# Engineering an antibody Fv against a HypC/HybG/HupF chaperone

The target is a HypC/HybG/HupF family hydrogenase formation chaperone from Thermodesulfobacteriaceae. The site on it combines a patch of strands and a connecting loop with a helical face bearing charged and hydrophobic side chains.

Target sequence: MCLAYPYQILEITGPFTAKATVDGVSKEIYISLIGEPLRPGDWVLVHVDFAIQKIDEKTALETLKAYYEIFSKQYI

Starting Fv: VH: QVQLVQSGAEVKKPGASVKVSCKAFGYTFTSYDIHWVRQAPGQGLEWVGWIDPRFGNTNYAQKFQGRVTMTRDTSISTAYMELSRLRSDDTAVYYCARGGRPLFGLVIWGQGTMVTVSS VL: DIQMTQSPSSVSASVGDRVTIACRASESVYSQVNWYQQRPGKAPQLLIYATDLLHSGVPSRFSGSGSGTDFTLTINSLQPEDFATYYCQQSRSLLYTFGGGTKLEIK

Computed backbone of the complex, before any changes:
């Protein structure tokens, strides 16, 4: 069971905040838990509006594909 | 139910500007990005850019940088694309489109707005 | 910019035929390729997303495959309503790009 969802950093908006996007859905997230610099184009796992882990692009896109396969079969 | 409704056709002279509107119905406007895609007569699809309606951030294809401005008015759930310094090769149908959740791809398309640029 | 090269630019086929359309990315887009169908005078419609996942309501005669840089759309047993133009599109980058299109015409 996966409780976090991949988002791509769109813009760093402050020392602890960023705008992030995936699939045309954008939101502001808190990046204070990430122990390294983030920049536009980076991928993070997001749980309840917090980035909890930086992940590489390949991992992010593979995770999204897996979620799409599971969730799209459940949605009309 | 969920739909995007665009403003009507426009005829413009070279050097003018055009502003196309895209009104969203049936969903929370600020939760999804709006993309703009154009298609010249007899030609393929060309991505112009996108706007994040919540924050107002934009991303434009390099070809349009400096001539296109995308805005929105969240109080009326409407996105806008303005293209300036028009020339004849800007003649096209302009579409707005929205992605699906949790899908990538452009799932919901407006009906298109014909913009004709002629002297 | 990621370029999407689509081939052929047009194809003539008969009802019942199997048609394959190719799309090549200038660099890896992983599985981030979508396919659209556009009937004359209409807005495009999403057929396939993430390479091989059918959008809701799309007939099972449509399928997609590929990974990395090389992708295909296959239509098994063409129907009269399938005569349209088809576009691939990459969504790996924040700056989307479309292929040039493939016009599928009745023979």
């Amino acid at each position: 069971m996966c409780l976090a969802y991949p988002y791509q950093i769109l813009e760093i908006t402050g020392p602890f905040t960023a705008k992030a996007t995936v699939d045309g859905v954008s939101k502001e997230i808190y990046i204070s838990l990430i122990g390294e610099p983030l920049r536009p184009g980076d991928w993070v796992l997001v749980h309840v509006d917090f980035a909890i882990q930086k992940i590489d692009e390949k991992t992010a896109l593979e995770t999204l594909k897996a979620y799409y396969e599971i969730f799209s079969k459940q949605y009309i | 139910q969920v739909q995007l409704v665009q403003s009507g056709a426009e005829v413009k002279k070279p050097g003018a500007s055009v502003k196309v509107s895209c009104k969203a119905f049936g969903y929370t406007f600020t939760s999804y990005d709006i993309h703009w895609v154009r298609q010249a007569p007899g030609q393929g699809l060309e991505w112009v850019g996108w706007i994040d309606p919540r924050f107002g951030n934009t991303n434009y294809a390099q070809k349009f940088q400096g001539r296109v401005t995308m805005t929105r008015d969240t109080s009326i759930s409407t996105a806008y694309m303005e293209l300036s310094r028009l020339r004849s090769d800007d003649t096209a149908v302009y579409y707005c489109a929205r992605g699906g959740r949790p899908l990538f791809g452009l799932v919901i398309w407006g009906q298109g707005t014909m913009v004709t640029v002629s002297s | 910019d990621i370029q999407m090269t689509q081939s052929p630019s047009s194809v003539s086929a008969s009802v019942g035929d199997r048609v394959t359309i190719a799309c090549r990315a200038s660099e890896s887009v992983y599985s981030q390729v979508n396919w659209y169908q556009q009937r004359p005078g209409k807005a495009p419609q999403l057929l396939i997303y993430a390479t091989d996942l059918l959008h809701s309501g799309v007939p099972s005669r449509f399928s997609g495959s590929g990974s990395g840089t090389d992708f295909t759309l296959t239509i098994n047993s063409l129907q009269p309503e399938d005569f349209a133009t088809y576009y691939c599109q990459q969504s790996r980058s924040l700056l989307y790009t479309f292929g040039g299109g493939t016009k599928l015409e009745i023979k």

All structures and effects on binding here are computed, so they are presumably reasonable estimates rather than measurements.

Binder residues carry H: for heavy or L: for light, target residues have no prefix, and numbering is sequential along each chain. Initially, the heavy chain covers the strands and the Asp23–Gly24 loop, while the light chain lies along the helix bearing Leu61, Lys65 and Tyr68. Each round modifies the template, the best design so far, and is compared with it.

## Round 1

Three substitutions come together: H:Gly100 to Glu, H:Arg101 to Ser and L:Tyr30 to His. The glycine grazes Asp23, the arginine rests against Val25, and the tyrosine covers Glu57, Lys58 and Leu61.

The variant scores below the template and is dropped. It has no reliable pose, so although smaller side chains may weaken packing at two sites, no single substitution can be blamed.

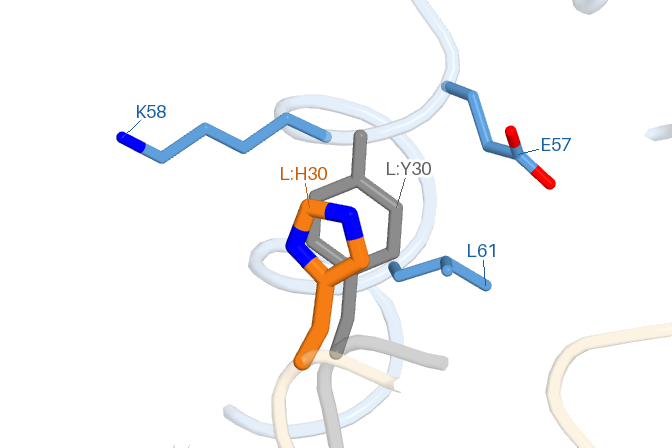
L:Tyr30 to His, with the old side chain gray, the new one orange, and target residues Glu57, Lys58 and Leu61 blue. These views use one predicted model apiece and draw its polar contacts as dashes; the text follows the consensus of the predictions, so the two can differ.

## Round 2

H:Asp33 to Asn neutralizes a residue that lies against Gly24 and shares a backbone hydrogen bond with it.

The prediction is about level, and the template stays. Asparagine only brushes Gly24. H:Tyr32 gains contact with Gly24 and H:Pro102 with Trp43, perhaps offsetting contacts lost at Glu11, Glu28 and Tyr68.

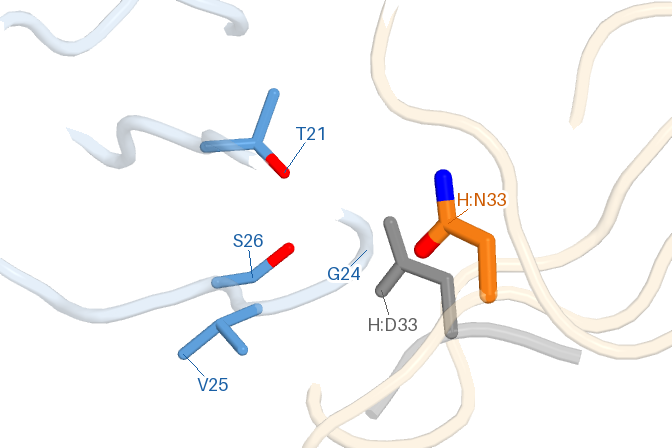
H:Asp33 to Asn, beside Thr21, Gly24, Val25 and Ser26.

## Round 3

This round combines H:Arg101 to Val, H:Pro102 to Arg and L:Ser56 to Asp. H:Arg101 contacts Val25, the proline lightly touches Tyr5, Asp23, Tyr68 and Phe71, and the serine just reaches Ile76.

The result is a poorer predicted binder and is set aside. Its placement is uncertain, so contacts cannot explain the decline.

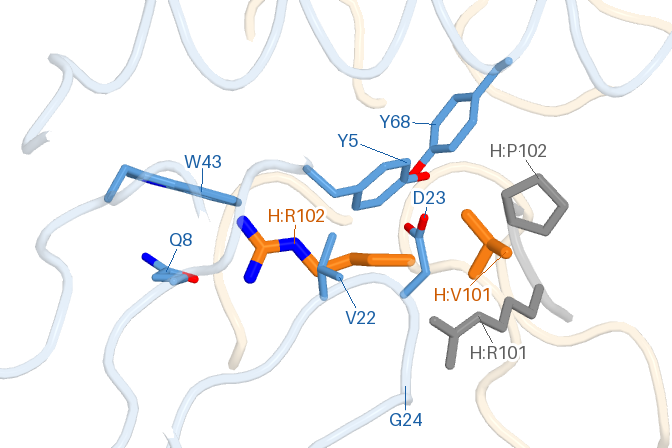
H:Arg101 to Val and H:Pro102 to Arg, overlaid on the template pose near Tyr5, Asp23, Trp43 and Tyr68.

## Round 4

The substitutions are H:Asp33 to Ser, H:Pro102 to Ser and L:Ala50 to Ser. The aspartate contacts Gly24, the proline skims Tyr68 and its neighbors, and the alanine meets Lys65 and Tyr68.

The variant roughly ties with the template, which is retained. H:Ser33 hydrogen-bonds to the Asp23 backbone, and the H:Ser102 backbone to Tyr68. Losses may cancel these gains: L:Ser50 leaves Tyr68, and H:Phe55 leaves Lys19 and Glu28.

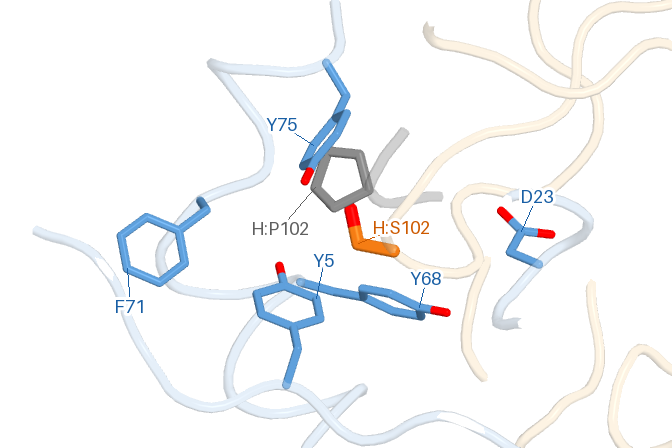
H:Pro102 to Ser, among Tyr5, Asp23, Tyr68, Phe71 and Tyr75.

## Round 5

L:Asp52 to Pro replaces a carboxylate that forms a salt bridge with Lys65 but also sits near the like-charged Glu69.

The variant is inferior by the score and is discarded. No dependable pose emerges. Losing the salt bridge is a likely cause, though proline may also distort the loop.

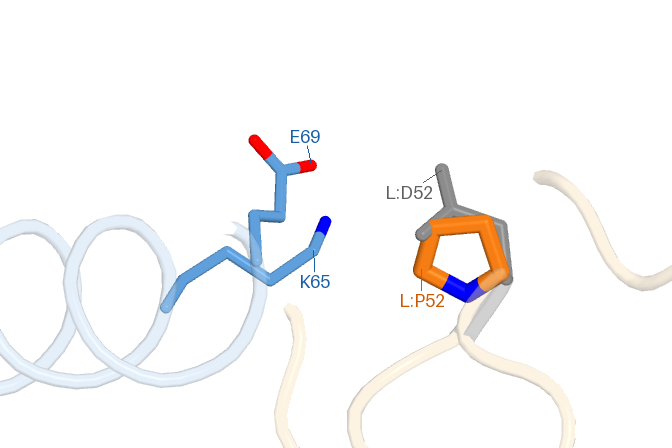
L:Asp52 to Pro, overlaid on the template pose beside Lys65 and Glu69.

## Round 6

H:Leu103 to Ile accompanies L:Ser31 to Arg. The leucine makes glancing contact with Asp23 and Tyr68, as the serine does with Lys65.

The pair comes out behind in the prediction, leaving the template unchanged. The complex is not confidently modelled, so repulsion between the new arginine and Lys65 is only a possibility.

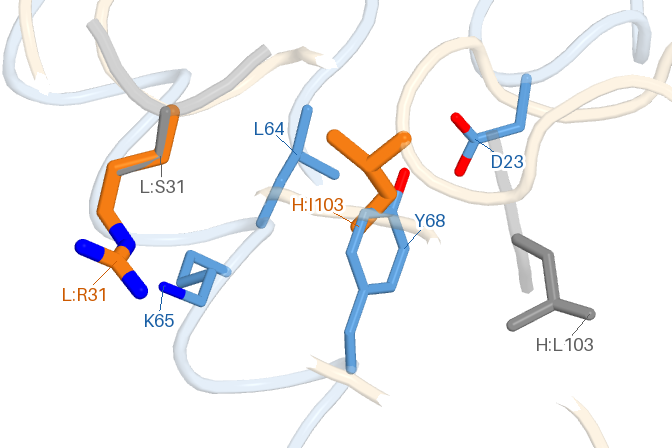
H:Leu103 to Ile and L:Ser31 to Arg, overlaid on the template pose near Asp23, Leu64, Lys65 and Tyr68.

## Round 7

L:Ala50 to Glu is paired with L:Asp52 to Gln. The alanine nestles against Lys65 and Tyr68, its backbone hydrogen-bonded to the lysine, while the aspartate supplies the salt bridge.

This variant scores below the template and is not kept. Its pose is unresolved. Glutamate may crowd the helix, and neutral glutamine cannot reproduce the aspartate's charge pairing.

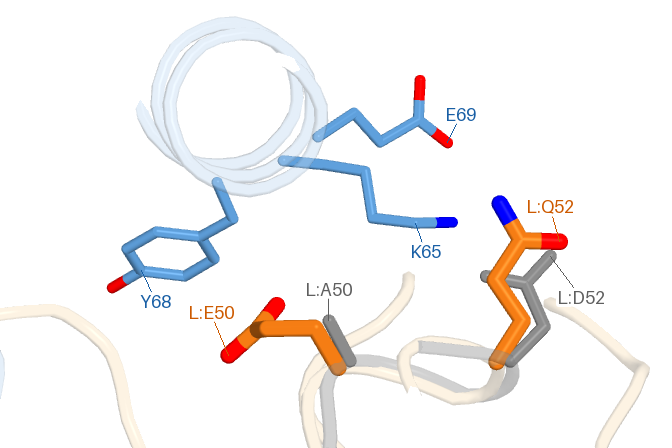
L:Ala50 to Glu and L:Asp52 to Gln, overlaid on the template pose beside Lys65, Tyr68 and Glu69.

## Round 8

Next come H:Arg54 to Gln and L:Leu53 to Val. The arginine scarcely reaches Ser26, whereas the leucine lies across Tyr68 and Glu69.

By the score the variant is inferior, so the template stands. No trustworthy pose is available, but valine may be too short to cover the helix.

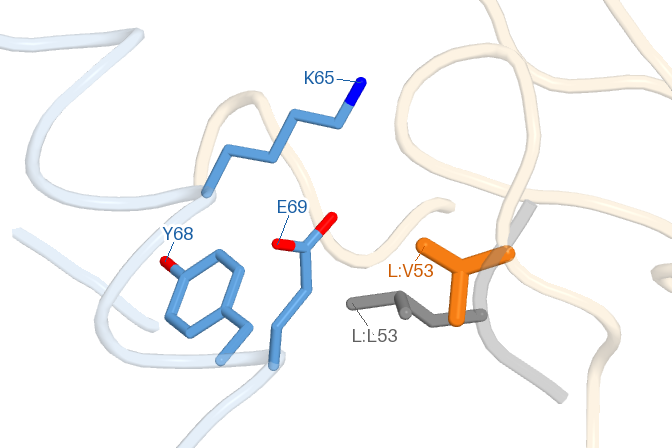
L:Leu53 to Val, facing Lys65, Tyr68 and Glu69.

## Round 9

H:Asp33 to Asn returns, now with L:Tyr49 to Thr. The aspartate sits at Gly24, and the framework tyrosine leans on Tyr68 and hydrogen-bonds to Ser72.

The variant comes out ahead in the prediction and becomes the template. Asparagine stays against Gly24, threonine makes no consistent target contact, and H:Asn57 loses its bond to Glu11. Since the asparagine alone changed little, the threonine appears responsible, by itself or in combination. The contacts do not explain the gain, though removing a bulky ring may let the helix settle differently.

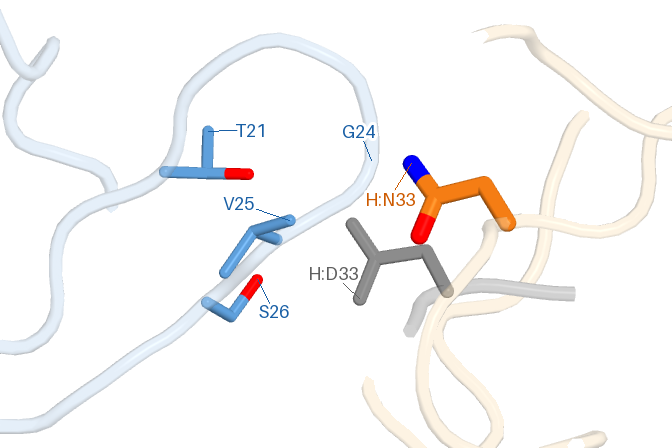
H:Asp33 to Asn, shown with Thr21, Gly24, Val25 and Ser26.

## Round 10

H:Pro102 to Phe is combined with L:Asp52 to Ser. The proline now rests on Tyr68, and the aspartate still pairs with Lys65.

A poorer predicted binder results, and neither substitution is kept. It lacks a reliable pose, like the earlier variants without L:Asp52. This again suggests the salt bridge matters, although phenylalanine's bulk could contribute.

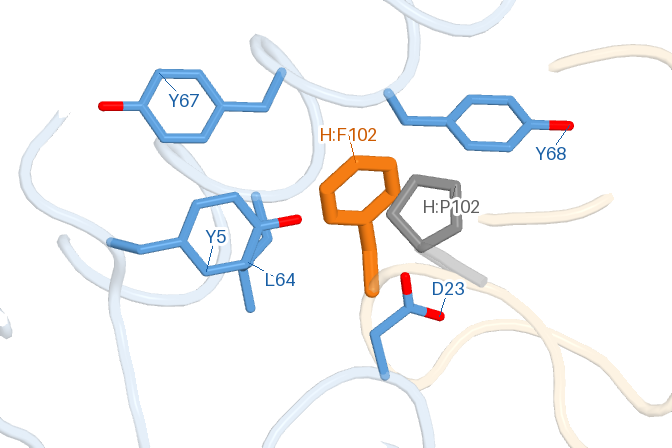
H:Pro102 to Phe, near Tyr5, Asp23, Leu64, Tyr67 and Tyr68.

## Round 11

H:Leu103 to Arg puts a positive charge in place of a hydrophobic side chain touching Tyr68.

The score is essentially unchanged, and the template keeps its leucine. Arginine forms a salt bridge with Asp23, hydrogen-bonds to Gln8 and meets Trp43, while H:Phe104 gains Lys65. Leaving Tyr68 and stripping water from charged groups may cost as much as these contacts return.

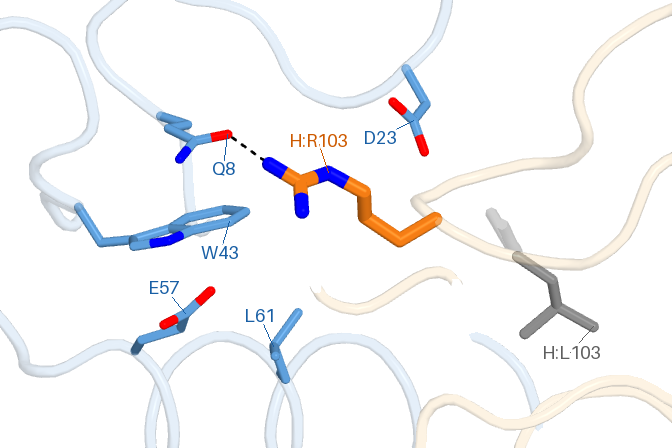
H:Leu103 to Arg, with the template overlaid on the new pose near Gln8, Asp23 and Trp43.

## Round 12

The substitutions are H:Arg101 to Thr and L:Ser31 to Gly. The arginine lies against Val25, and the serine grazes Lys65.

The variant falls behind in the prediction and is dropped. It cannot be placed with confidence. All three replacements of H:Arg101 accompany a decline, suggesting that its length or charge helps, but none is tested alone.

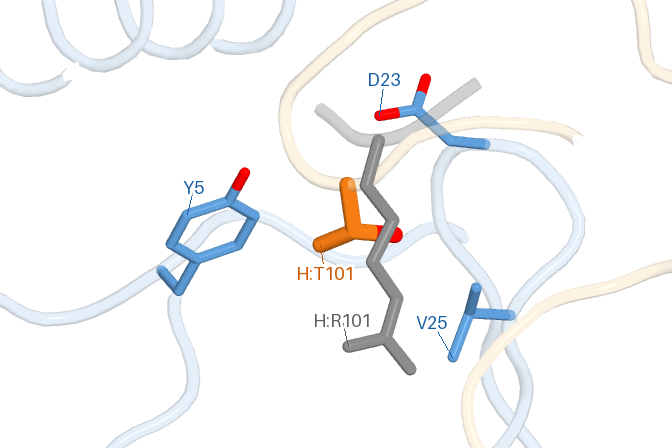
H:Arg101 to Thr, beside Tyr5, Asp23 and Val25.

## Round 13

This round joins H:Leu103 to Lys, H:Phe104 to Pro and L:Leu53 to Ile. H:Leu103 contacts Tyr68, the phenylalanine spans Asp23, Leu61 and Leu64, and L:Leu53 covers Lys65, Tyr68 and Glu69.

The combination is superior by the score, and all three carry forward. H:Pro104 now presses on Tyr68, which the lysine only brushes, while L:Ile53 preserves the leucine's contacts. H:Pro102 moves from Tyr68 to Phe71, L:Ser31 closes on Lys65 and L:Ala50 on Tyr68, although packing at Glu57 is lost. A reshaped CDR-H3 loop may fit the helix more closely, but the credit cannot be divided.

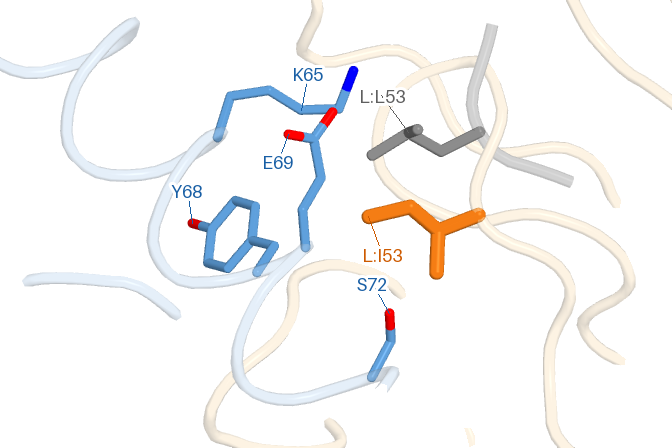
L:Leu53 to Ile, against Lys65, Tyr68, Glu69 and Ser72.

## Round 14

H:Pro102 to Asn comes with L:Gln32 to Met. The proline touches Phe71 and the glutamine Leu61.

This variant scores above the template and replaces it. Asparagine keeps Phe71 and hydrogen-bonds to Tyr5, while methionine reaches both Leu61 and Tyr68. H:Arg98 bonds to the Ile76 backbone, H:Lys103 meets Ser72, and H:Arg101 trades Val25 for Tyr75. Nonpolar coverage of the helix and added contact near the target's C-terminus may both help.

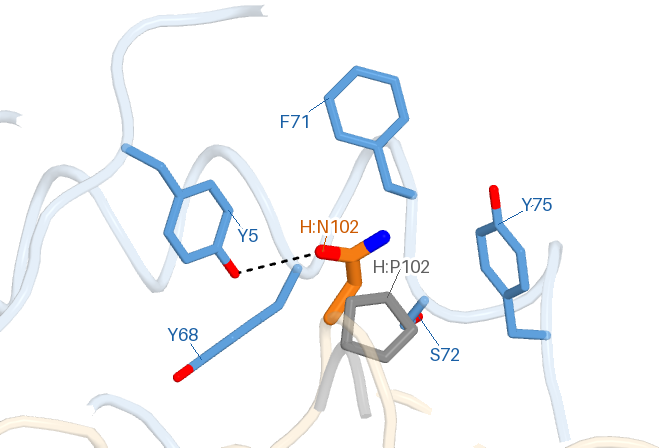
H:Pro102 to Asn, among Tyr5, Tyr68, Phe71, Ser72 and Tyr75.

## Round 15

H:Asp52 to Thr changes a CDR-H2 residue that hydrogen-bonds to Ser26.

The result is a better predicted binder and becomes the template. Threonine sits against Ser26, H:Tyr32 and H:Asn33 gain contact with Val25, and H:Asn33 bonds to Thr21. Hydrogen bonds from H:Asn102 to Tyr5 and from the H:Asn33 side chain to the Gly24 backbone are lost. A neutral, branched residue probably fits against this strand more easily than a carboxylate.

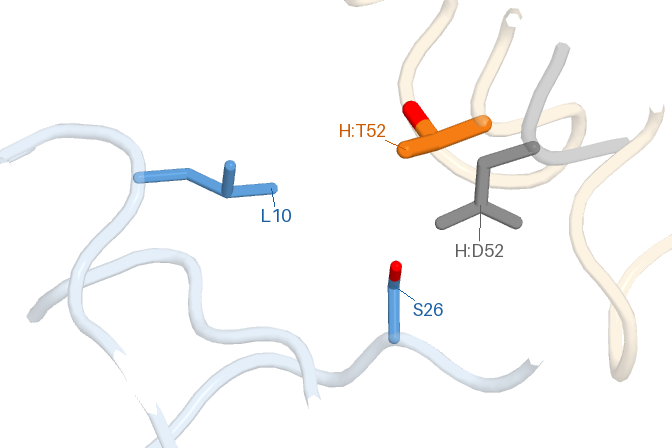
H:Asp52 to Thr, beside Leu10 and Ser26.

## What the target wants from a binder

The round 15 design is the best overall, scoring far above the start with a confidently predicted interface. Its new residues are H:Asn33, H:Thr52, H:Asn102, H:Lys103, H:Pro104, L:Met32, L:Thr49 and L:Ile53.

Final Fv: VH: QVQLVQSGAEVKKPGASVKVSCKAFGYTFTSYNIHWVRQAPGQGLEWVGWITPRFGNTNYAQKFQGRVTMTRDTSISTAYMELSRLRSDDTAVYYCARGGRNKPGLVIWGQGTMVTVSS VL: DIQMTQSPSSVSASVGDRVTIACRASESVYSMVNWYQQRPGKAPQLLITATDILHSGVPSRFSGSGSGTDFTLTINSLQPEDFATYYCQQSRSLLYTFGGGTKLEIK

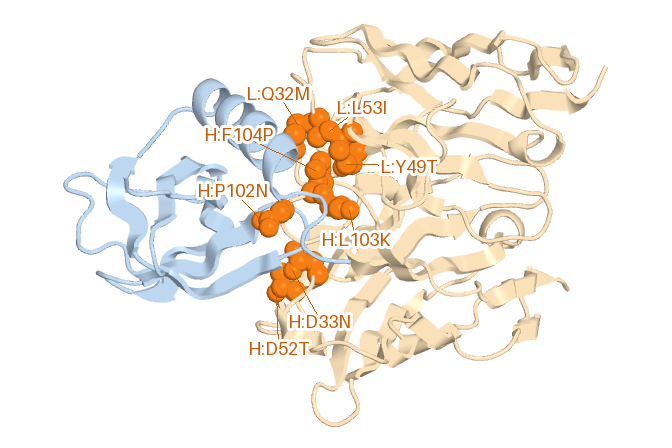
The final complex, with the target pale blue, the binder pale orange and the substituted side chains as orange spheres.

Along the strands and loop, the predictions favor compact, neutral polar residues: H:Asn33 hydrogen-bonds to Thr21, Ser26 and, through its backbone, Gly24, while H:Thr52 meets Ser26. The aromatic H:Trp50 and H:Phe55 flank them, though neither is varied.

On the helix, they favor nonpolar coverage of Leu61 and Tyr68 by L:Met32, L:Ala50, L:Ile53 and H:Pro104, with L:Tyr30 over Lys58 and Leu61 and the acidic L:Asp52 opposite Lys65. Small L:Thr49 is preferred to tyrosine, at least alongside H:Asn33. In CDR-H3, the long H:Arg101 spans Val25 and Tyr75 in the final model, while H:Asn102 and H:Lys103 meet Phe71 and Ser72.

The predictions argue most consistently against replacing L:Asp52. Shortening H:Arg101 or L:Ile53, or putting a large residue in place of H:Asn102, also looks unfavorable, although that evidence comes only from combined substitutions. Extra hydrogen bonds or salt bridges do not by themselves ensure a better predicted binder.